Side-chain swaps in a nanobody designed against a Paenibacillus pyrophosphatase

The starting design is a 120-residue nanobody (VHH) that sets all three complementarity-determining regions (CDRs) against a mostly helical surface of a Paenibacillus pyrophosphatase. All structures and binding effects described here are computed, and none is an experimental result.

Target sequence, possibly one domain of the enzyme: MKFNDVVERVEKVSSQYCRKFNIERDNDWFLLKIQEELGELVQCYLESAGKARSRGRSLEELKENFQNELVDLLCLTMAMARFNDLELEEAIQEKWLK

Starting design: EVQLVESGGGLVQPGGSLTLSCAASGFTFSKYIMAWYRQAPGKKRELVAGISHSGGVYYDDSVKGRFTISRDNAKNSVYLQMNSLRAEDTAVYYCARSKGSYMGDEYDVWGQGTLVTVSS

Folding the sequences together gives this model.
């Protein structure tokens, strides 16, 4: 699957989610959700590294949670970029991959 | 082990009320959309209500105003308060977990169901 195809499908997921639950999808919503998911990623990392209160999770659960939080953060960022009509693949190539 | 266990079903008269409960285990409950489905004899399983990880709710038109979905993330539980019950609400009710935090239309974990019978 091409990178831009993933971005389009991820944006559609976020659109469907917001429509189903009557959420006004705008840049404020995206930024607040990105901040929330970053916080969840940090919390998951700190628990797995033994730097935060254990919540009784197994090592496998902690690893899966870390992956899922990272994916959520990534996908919300992709969806926000597409929502703002940014050509993310081209921008990545210019900024990071020249 | 990922599990969902429903309870609270039973026999109730028309106009009555029931509260269904679903206890979740084996996953980070607070990150998932949870839903109640029902299946009447000879019919397809249908979505009744859903609740997002952020507390947003969805109701099928046939139950809107009569049913209330809620969740308690501290108890890893989702609830369905059913009021003004009708004969057409008779079904097996299933608790379901979404495939992901934002996947409101795909569910990958199901309970075994709890029977609700509305009859005089």
């Amino acid at each position: 699957m091409k990178f831009n195809d993933v971005v389009e499908r991820v944006e559609k997921v976020s659109s469907q989610y917001c429509r189903k639950f009557n959420i006004e999808r705008d840049n404020d919503w995206f930024l607040l959700k990105i901040q929330e998911e970053l916080g969840e990623l940090v919390q998951c990392y700190l628990e797995s590294a033994g730097k935060a209160r254990s919540r009784g999770r197994s090592l496998e659960e902690l690893k899966e949670n870390f992956q899922n939080e990272l994916v959520d953060l990534l996908c919300l960022t992709m969806a926000m970029a597409r929502f703002n009509d940014l050509e993310l693949e081209e921008a990545i190539q210019e900024k990071w991959l020249k | 082990e990922v599990q969902l266990v429903e309870s609270g079903g039973g026999l109730v008269q028309p106009g009555g009320s029931l509260t269904l409960s679903c206890a979740a285990s084996g996953f980070t409950f607070s990150k998932y959309i949870m839903a109640w489905y029902r299946q009447a004899p000879g019919k397809k399983r249908e979505l009744v209500a859903g609740i997002s990880h952020s507390g947003g709710v969805y109701y099928d038109d046939s139950v809107k105003g009569r049913f209330t979905i809620s969740r308690d993330n501290a108890k890893n539980s989702v609830y369905l308060q059913m009021n003004s019950l009708r004969a057409e609400d008779t079904a097996v009710y299933y608790c379901a977990r979404s495939k992901g935090s934002y996947m409101g239309d795909e569910y990958d974990v199901w309970g075994q169901g709890t029977l609700v019978t509305v009859s005089s």

Numbering is sequential along each chain and follows no antibody scheme. CDR1 reaches the target's acidic Glu37, Glu69 and Asp72, CDR2 lies against its Tyr17, Phe21 and Lys33, and CDR3 touches its Val13, Lys20 and Leu76, among others. Each round is compared with the parent sequence, the best design so far.

Round 1. The swaps p.Tyr102Arg/p.Asp105Leu alter CDR3, where Tyr102 rests against target Tyr17, Lys33 and Leu76 and hydrogen-bonds to Glu37, and Asp105 forms a salt bridge with target Lys20. Predicted affinity is far lower. No reliable pose emerges, so the new contacts are unknown; losing the ring, the charge pair or both could be responsible.

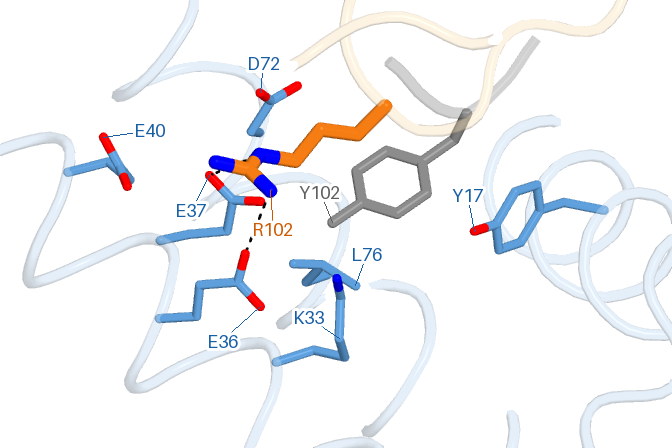
The p.Tyr102Arg swap, old side chain gray and new orange, with target residues including Tyr17, Lys33 and Glu37 in blue. The close-ups each come from a single predicted structure, whose polar contacts are dashed; only those that persist from model to model count as bonds in the text.

Round 2. In CDR2, p.Gly50Leu/p.Ser52Val replaces a glycine that grazes target Phe21 and a serine that lies against target Tyr17 and Phe21, hydrogen-bonding to the former. The modelled interface deteriorates sharply, and the nanobody cannot be placed with confidence. Valine lacks the hydroxyl, and either larger side chain may crowd the two rings.

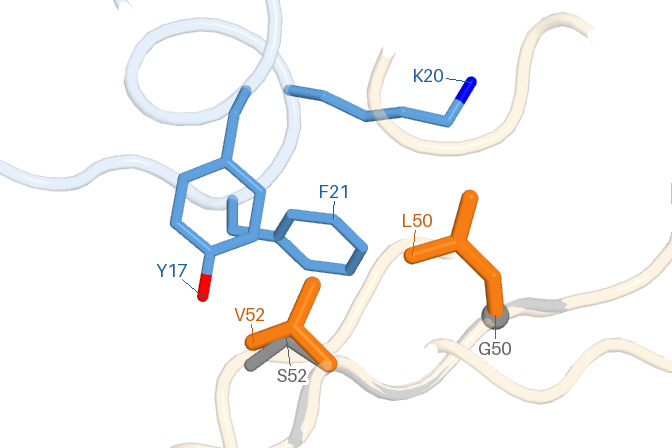
The p.Gly50Leu/p.Ser52Val variant laid onto the parent's pose, beside target Tyr17, Lys20 and Phe21.

Round 3. The pair p.Gly26Ile/p.Tyr58Trp changes a CDR1 glycine at the fringe of target Glu61 and a CDR2 tyrosine resting on target Lys20. By the model, the variant is much less likely to bind. Its pose is uncertain. Tryptophan may be too bulky here, or CDR1 may need glycine's backbone freedom.

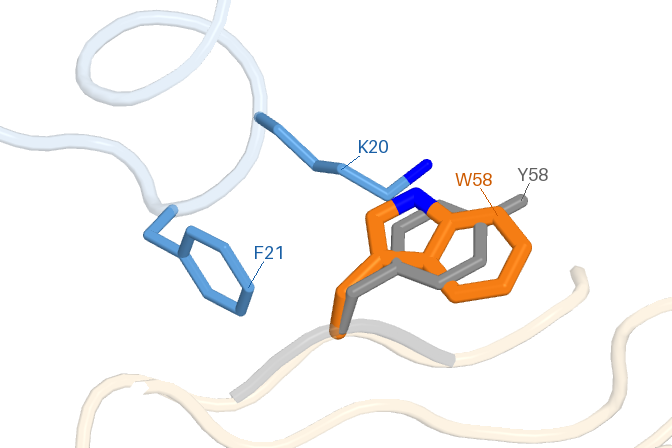
The p.Tyr58Trp swap laid onto the parent's pose, with target Lys20 and Phe21.

Round 4. With p.Lys31Val/p.His53Glu, the swaps fall on CDR1 Lys31, salt-bridged to target Glu37, Glu69 and Asp72, and CDR2 His53, hydrogen-bonded to target Tyr17 and Lys33. Predicted affinity is lower, with no dependable pose. Removing a positive charge from an acidic patch is a plausible cause, although the two effects are not separated.

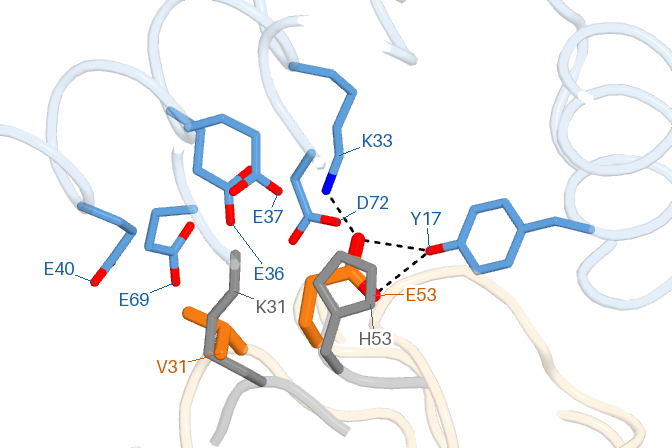
The p.Lys31Val/p.His53Glu swaps near target Tyr17, Lys33, Glu37, Glu69 and Asp72.

Round 5. Adjacent CDR3 residues change in p.Ser101Ala/p.Tyr102Ile: Ser101 hydrogen-bonds to target Asp72, and Tyr102 to target Glu37. The combination is predicted to be strongly deleterious, and its placement is unresolved. Neither new side chain can hydrogen-bond, and isoleucine probably cannot reproduce the ring's packing.

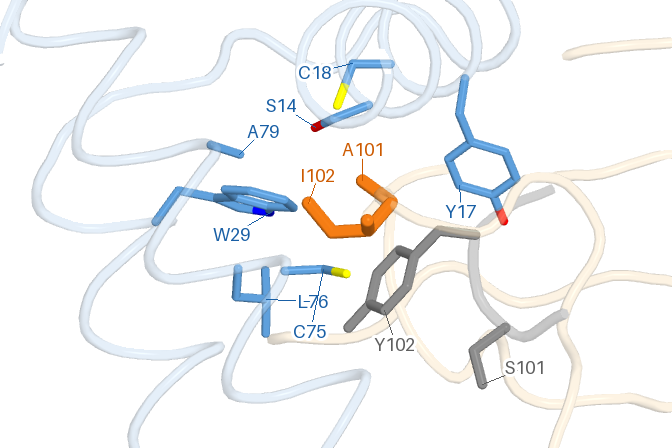
The p.Ser101Ala/p.Tyr102Ile swaps with target residues including Tyr17, Trp29 and Leu76.

Round 6. The swaps p.Gly26Asn/p.Ser101Ile replace the CDR1 glycine near target Glu61 and the CDR3 serine bonded to target Asp72. Predicted affinity is much lower, and the model settles on no pose. A branched hydrophobic group may sit poorly beside the carboxylate, though losing the glycine could also matter.

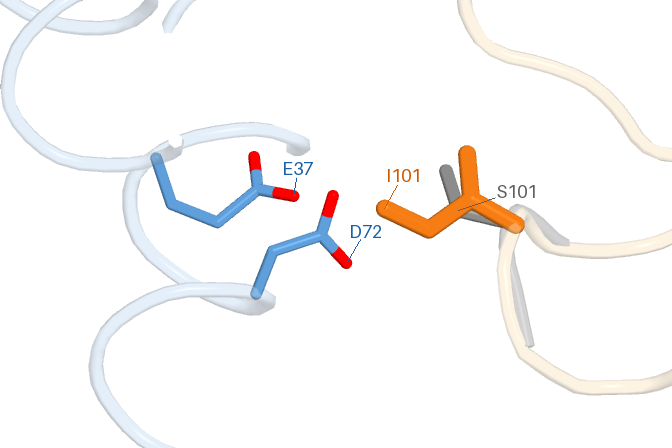
The p.Ser101Ile swap beside target Glu37 and Asp72.

Round 7. In p.Ile33Leu/p.Ser54Asp, the outgoing residues are CDR1 Ile33, packed against target Tyr17 and Phe21, and CDR2 Ser54, hydrogen-bonded to target Lys33. The model rates this variant less likely to bind and gives no trustworthy contacts. Leucine's different branching may fit the rings less well, or aspartate may hold its charge at an awkward distance.

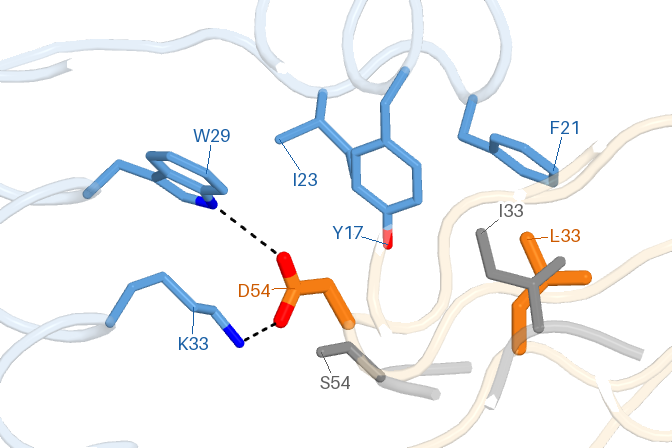
The p.Ile33Leu/p.Ser54Asp swaps among target Tyr17, Phe21, Ile23, Trp29 and Lys33.

Round 8. Both swaps in p.His53Phe/p.Ser54Ala affect CDR2 residues that hydrogen-bond to target Lys33, with His53 also bonding to target Tyr17. The modelled interface deteriorates greatly. No convincing pose is found, but removing both polar side chains probably leaves the target lysine short of partners.

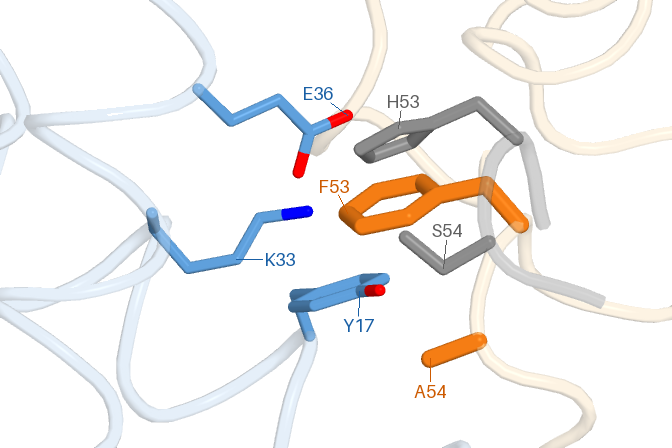
The p.His53Phe/p.Ser54Ala swaps facing target Tyr17, Lys33 and Glu36.

Round 9. The pair p.Ser101Thr/p.Tyr102Ser exchanges the CDR3 partners of target Asp72 and Glu37 for other hydroxyl-bearing residues. Predicted affinity is far lower, and the binding geometry is undetermined. Serine is probably too short to replace tyrosine's packing and hydrogen bond; threonine's extra methyl may add a cost.

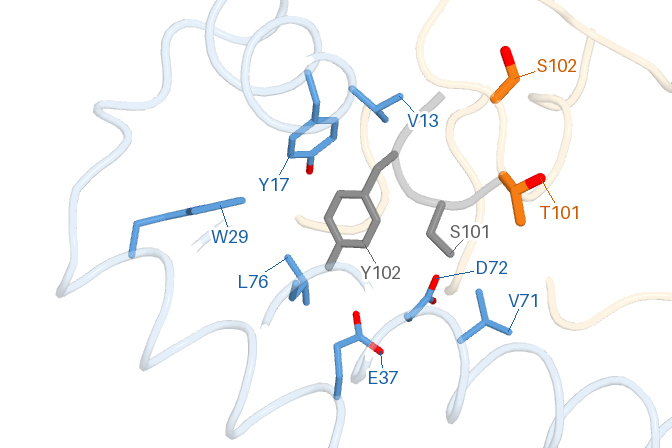
The p.Ser101Thr/p.Tyr102Ser variant laid onto the parent's pose, near target Tyr17, Glu37, Asp72 and Leu76.

Round 10. The swaps p.Tyr58Ala/p.Gly104Val both lie near target Lys20, which CDR2 Tyr58 leans on and CDR3 Gly104 only brushes. The modelled interface improves, and this variant becomes the parent sequence. Val104 packs against target Gln16, Tyr17, Lys20 and Phe21, while Ala58 touches the last two. Valine plausibly fills space that glycine leaves empty, perhaps helped by the smaller residue at 58, but neither swap is tested alone.

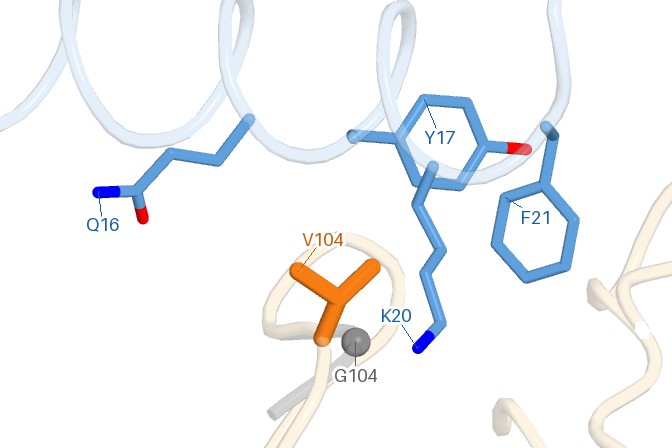
The p.Gly104Val swap among target Gln16, Tyr17, Lys20 and Phe21.

Round 11. In CDR3, p.Tyr102Asp/p.Asp105Glu replaces the tyrosine, now contacting target Tyr17, Lys33, Glu37, Asp72 and Leu76, and lengthens the acid paired with target Lys20. The change is predicted to be highly deleterious, with no credible pose. Since glutamate keeps the charge at 105, the likelier cause is trading a ring for a carboxylate near target acids.

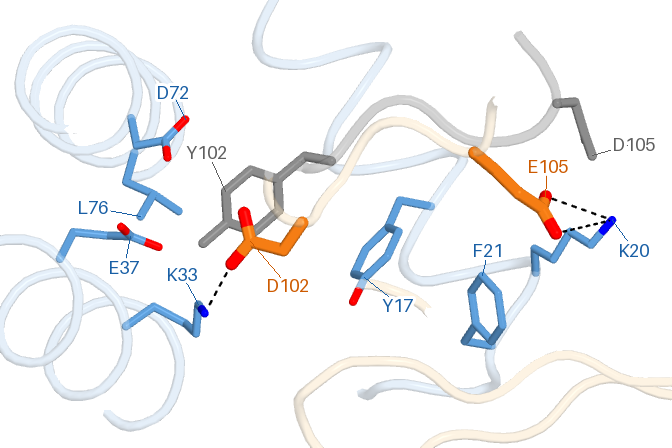
The p.Tyr102Asp/p.Asp105Glu swaps with target residues including Tyr17, Lys20, Glu37 and Asp72.

Round 12. The pair p.Thr28Ile/p.Ala58Gly alters CDR1 Thr28, hydrogen-bonded to target Asn65, and CDR2 Ala58, seated on target Lys20 and Phe21. Predicted affinity is lower. Ile28 packs against target Arg57 and Asn65 without the hydrogen bond, and Gly58 hardly reaches the target. The lost methyl contact or a more flexible backbone may outweigh the new packing.

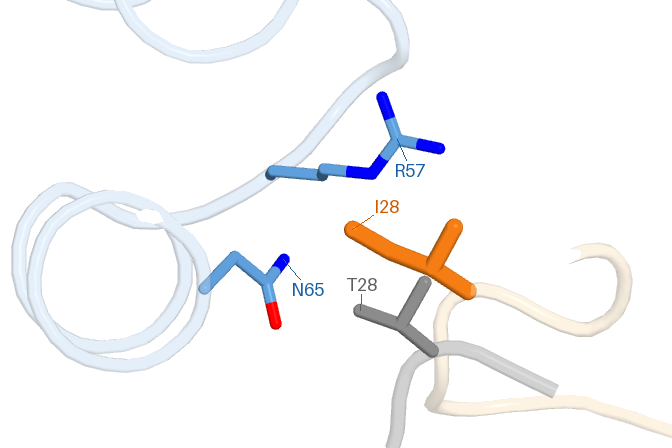
The p.Thr28Ile swap beside target Arg57 and Asn65.

Round 13. Two acids enter with p.Thr28Asp/p.His53Asp, replacing the CDR1 partner of target Asn65 and the CDR2 histidine that touches target Tyr17 and hydrogen-bonds to Lys33. The pair is predicted to be about neutral, and the parent sequence stays. Asp53 hydrogen-bonds to target Tyr17 and forms a salt bridge with Lys33 but lies near Glu36 and Glu37, while Asp28 approaches target Glu69. Attraction and repulsion may roughly cancel.

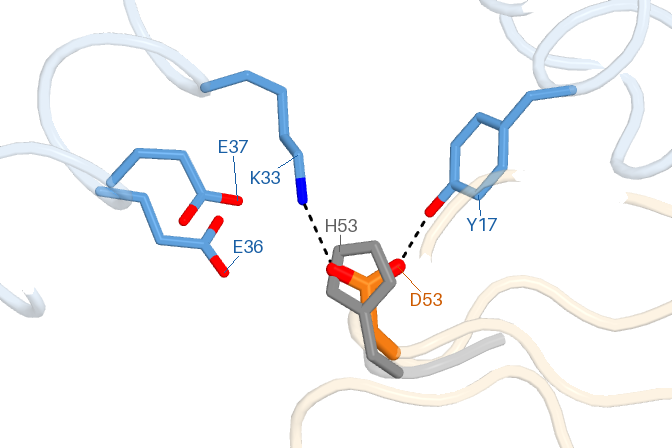
The p.His53Asp swap among target Tyr17, Lys33, Glu36 and Glu37.

Round 14. The swaps p.Ser52Tyr/p.Val104Tyr replace CDR2 Ser52 and CDR3 Val104, both of which sit against target Tyr17 and Phe21. By the model, binding is far less likely, and no pose can be trusted. Spaces that suit serine and valine probably cannot take two additional rings.

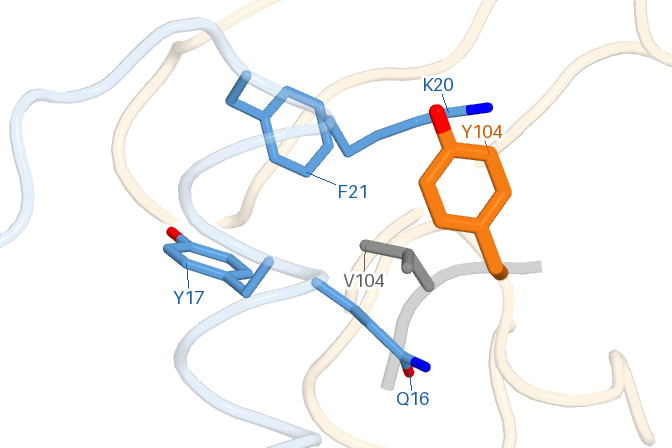
The p.Val104Tyr swap laid onto the parent's pose, with target Gln16, Tyr17, Lys20 and Phe21.

Round 15. With p.Ser54Glu/p.Met103Thr, the CDR2 serine bonded to target Lys33 and the CDR3 methionine resting on target Val13 change. Predicted affinity is higher, and both swaps join the parent sequence. Glu54 forms a salt bridge with target Lys33, hydrogen-bonds to Tyr17 and Trp29, and packs along Tyr17, Ile23 and Lys33; Thr103 makes no lasting contact. Elsewhere, His53 regains a hydrogen bond to target Tyr17, and Tyr102 meets target Trp29. Glutamate's reach, longer than that of the aspartate in round 7, may explain the gain, though its effect is not isolated.

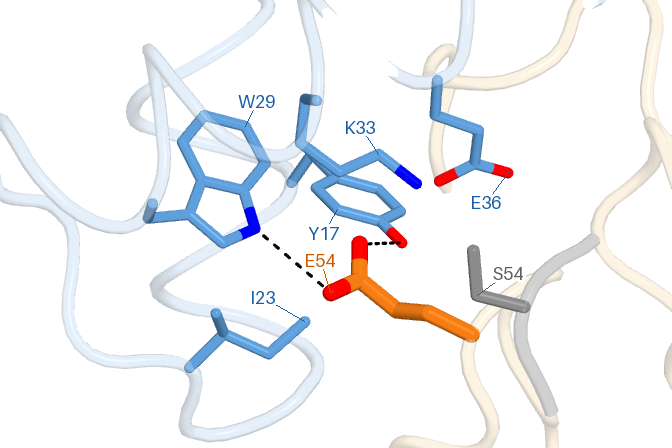
The p.Ser54Glu swap among target Tyr17, Ile23, Trp29, Lys33 and Glu36.

Round 16. In p.Gly56Trp/p.Ser101Phe, aromatics replace CDR2 Gly56, which skims target Phe21, and CDR3 Ser101, now only marginally in contact with target Tyr17 and Asp72. The modelled interface deteriorates severely. Trp56 lies against target Phe21 and Ile23, and Phe101 against target Asn68. However, Lys31 loses its salt bridge to target Glu37, His53 its hydrogen bond to target Tyr17, and Glu54 its packing on that ring while nearing target Glu36. The added bulk seems to shift the nanobody away from established contacts.

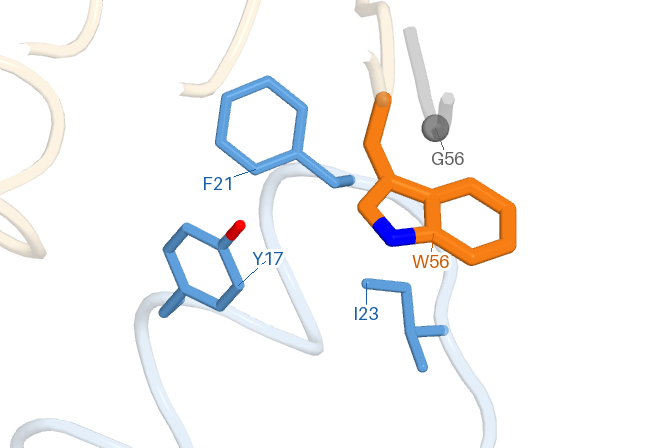
The p.Gly56Trp swap beside target Tyr17, Phe21 and Ile23.

The best design overall comes from round 15 and carries p.Ser54Glu/p.Tyr58Ala/p.Met103Thr/p.Gly104Val. Its predicted affinity is far higher than the starting design's, and its interface is modelled with confidence.

Final design: EVQLVESGGGLVQPGGSLTLSCAASGFTFSKYIMAWYRQAPGKKRELVAGISHEGGVAYDDSVKGRFTISRDNAKNSVYLQMNSLRAEDTAVYYCARSKGSYTVDEYDVWGQGTLVTVSS

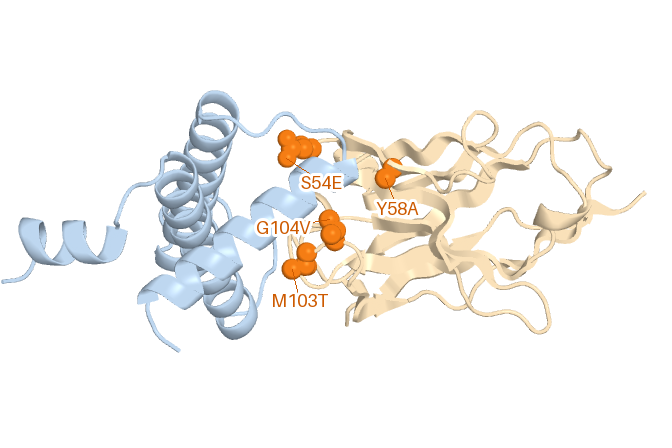
The final complex, target pale blue and nanobody pale orange, with side chains that differ from the start as orange spheres.

The predictions favor a binder that fits closely around target Tyr17, Lys20 and Phe21 with small or medium side chains: isoleucine at binder position 33, a hydrogen-bonding serine at 52, alanine at 58 and valine at 104. At 102 they favor tyrosine, which combines ring packing with a hydrogen bond to target Glu37; every variant replacing it has much lower predicted affinity. Around this core, the preferred side chains complement the target's charges. Binder Lys31 meets target Glu37, Glu40, Glu69 and Asp72, binder Asp105 pairs with target Lys20, and binder Glu54 engages target Lys33 alongside a polar residue at 53.

The predictions disfavor variants with large aromatics at binder positions 52, 56, 101 or 104, nonpolar residues at both 53 and 54, or replacements for Gly26 or Ser101, despite the slight contacts of these last two. Because all swaps come in pairs, these position-by-position preferences remain inferences. New contacts appear to help most when they leave the existing hydrogen bonds and salt bridges in place.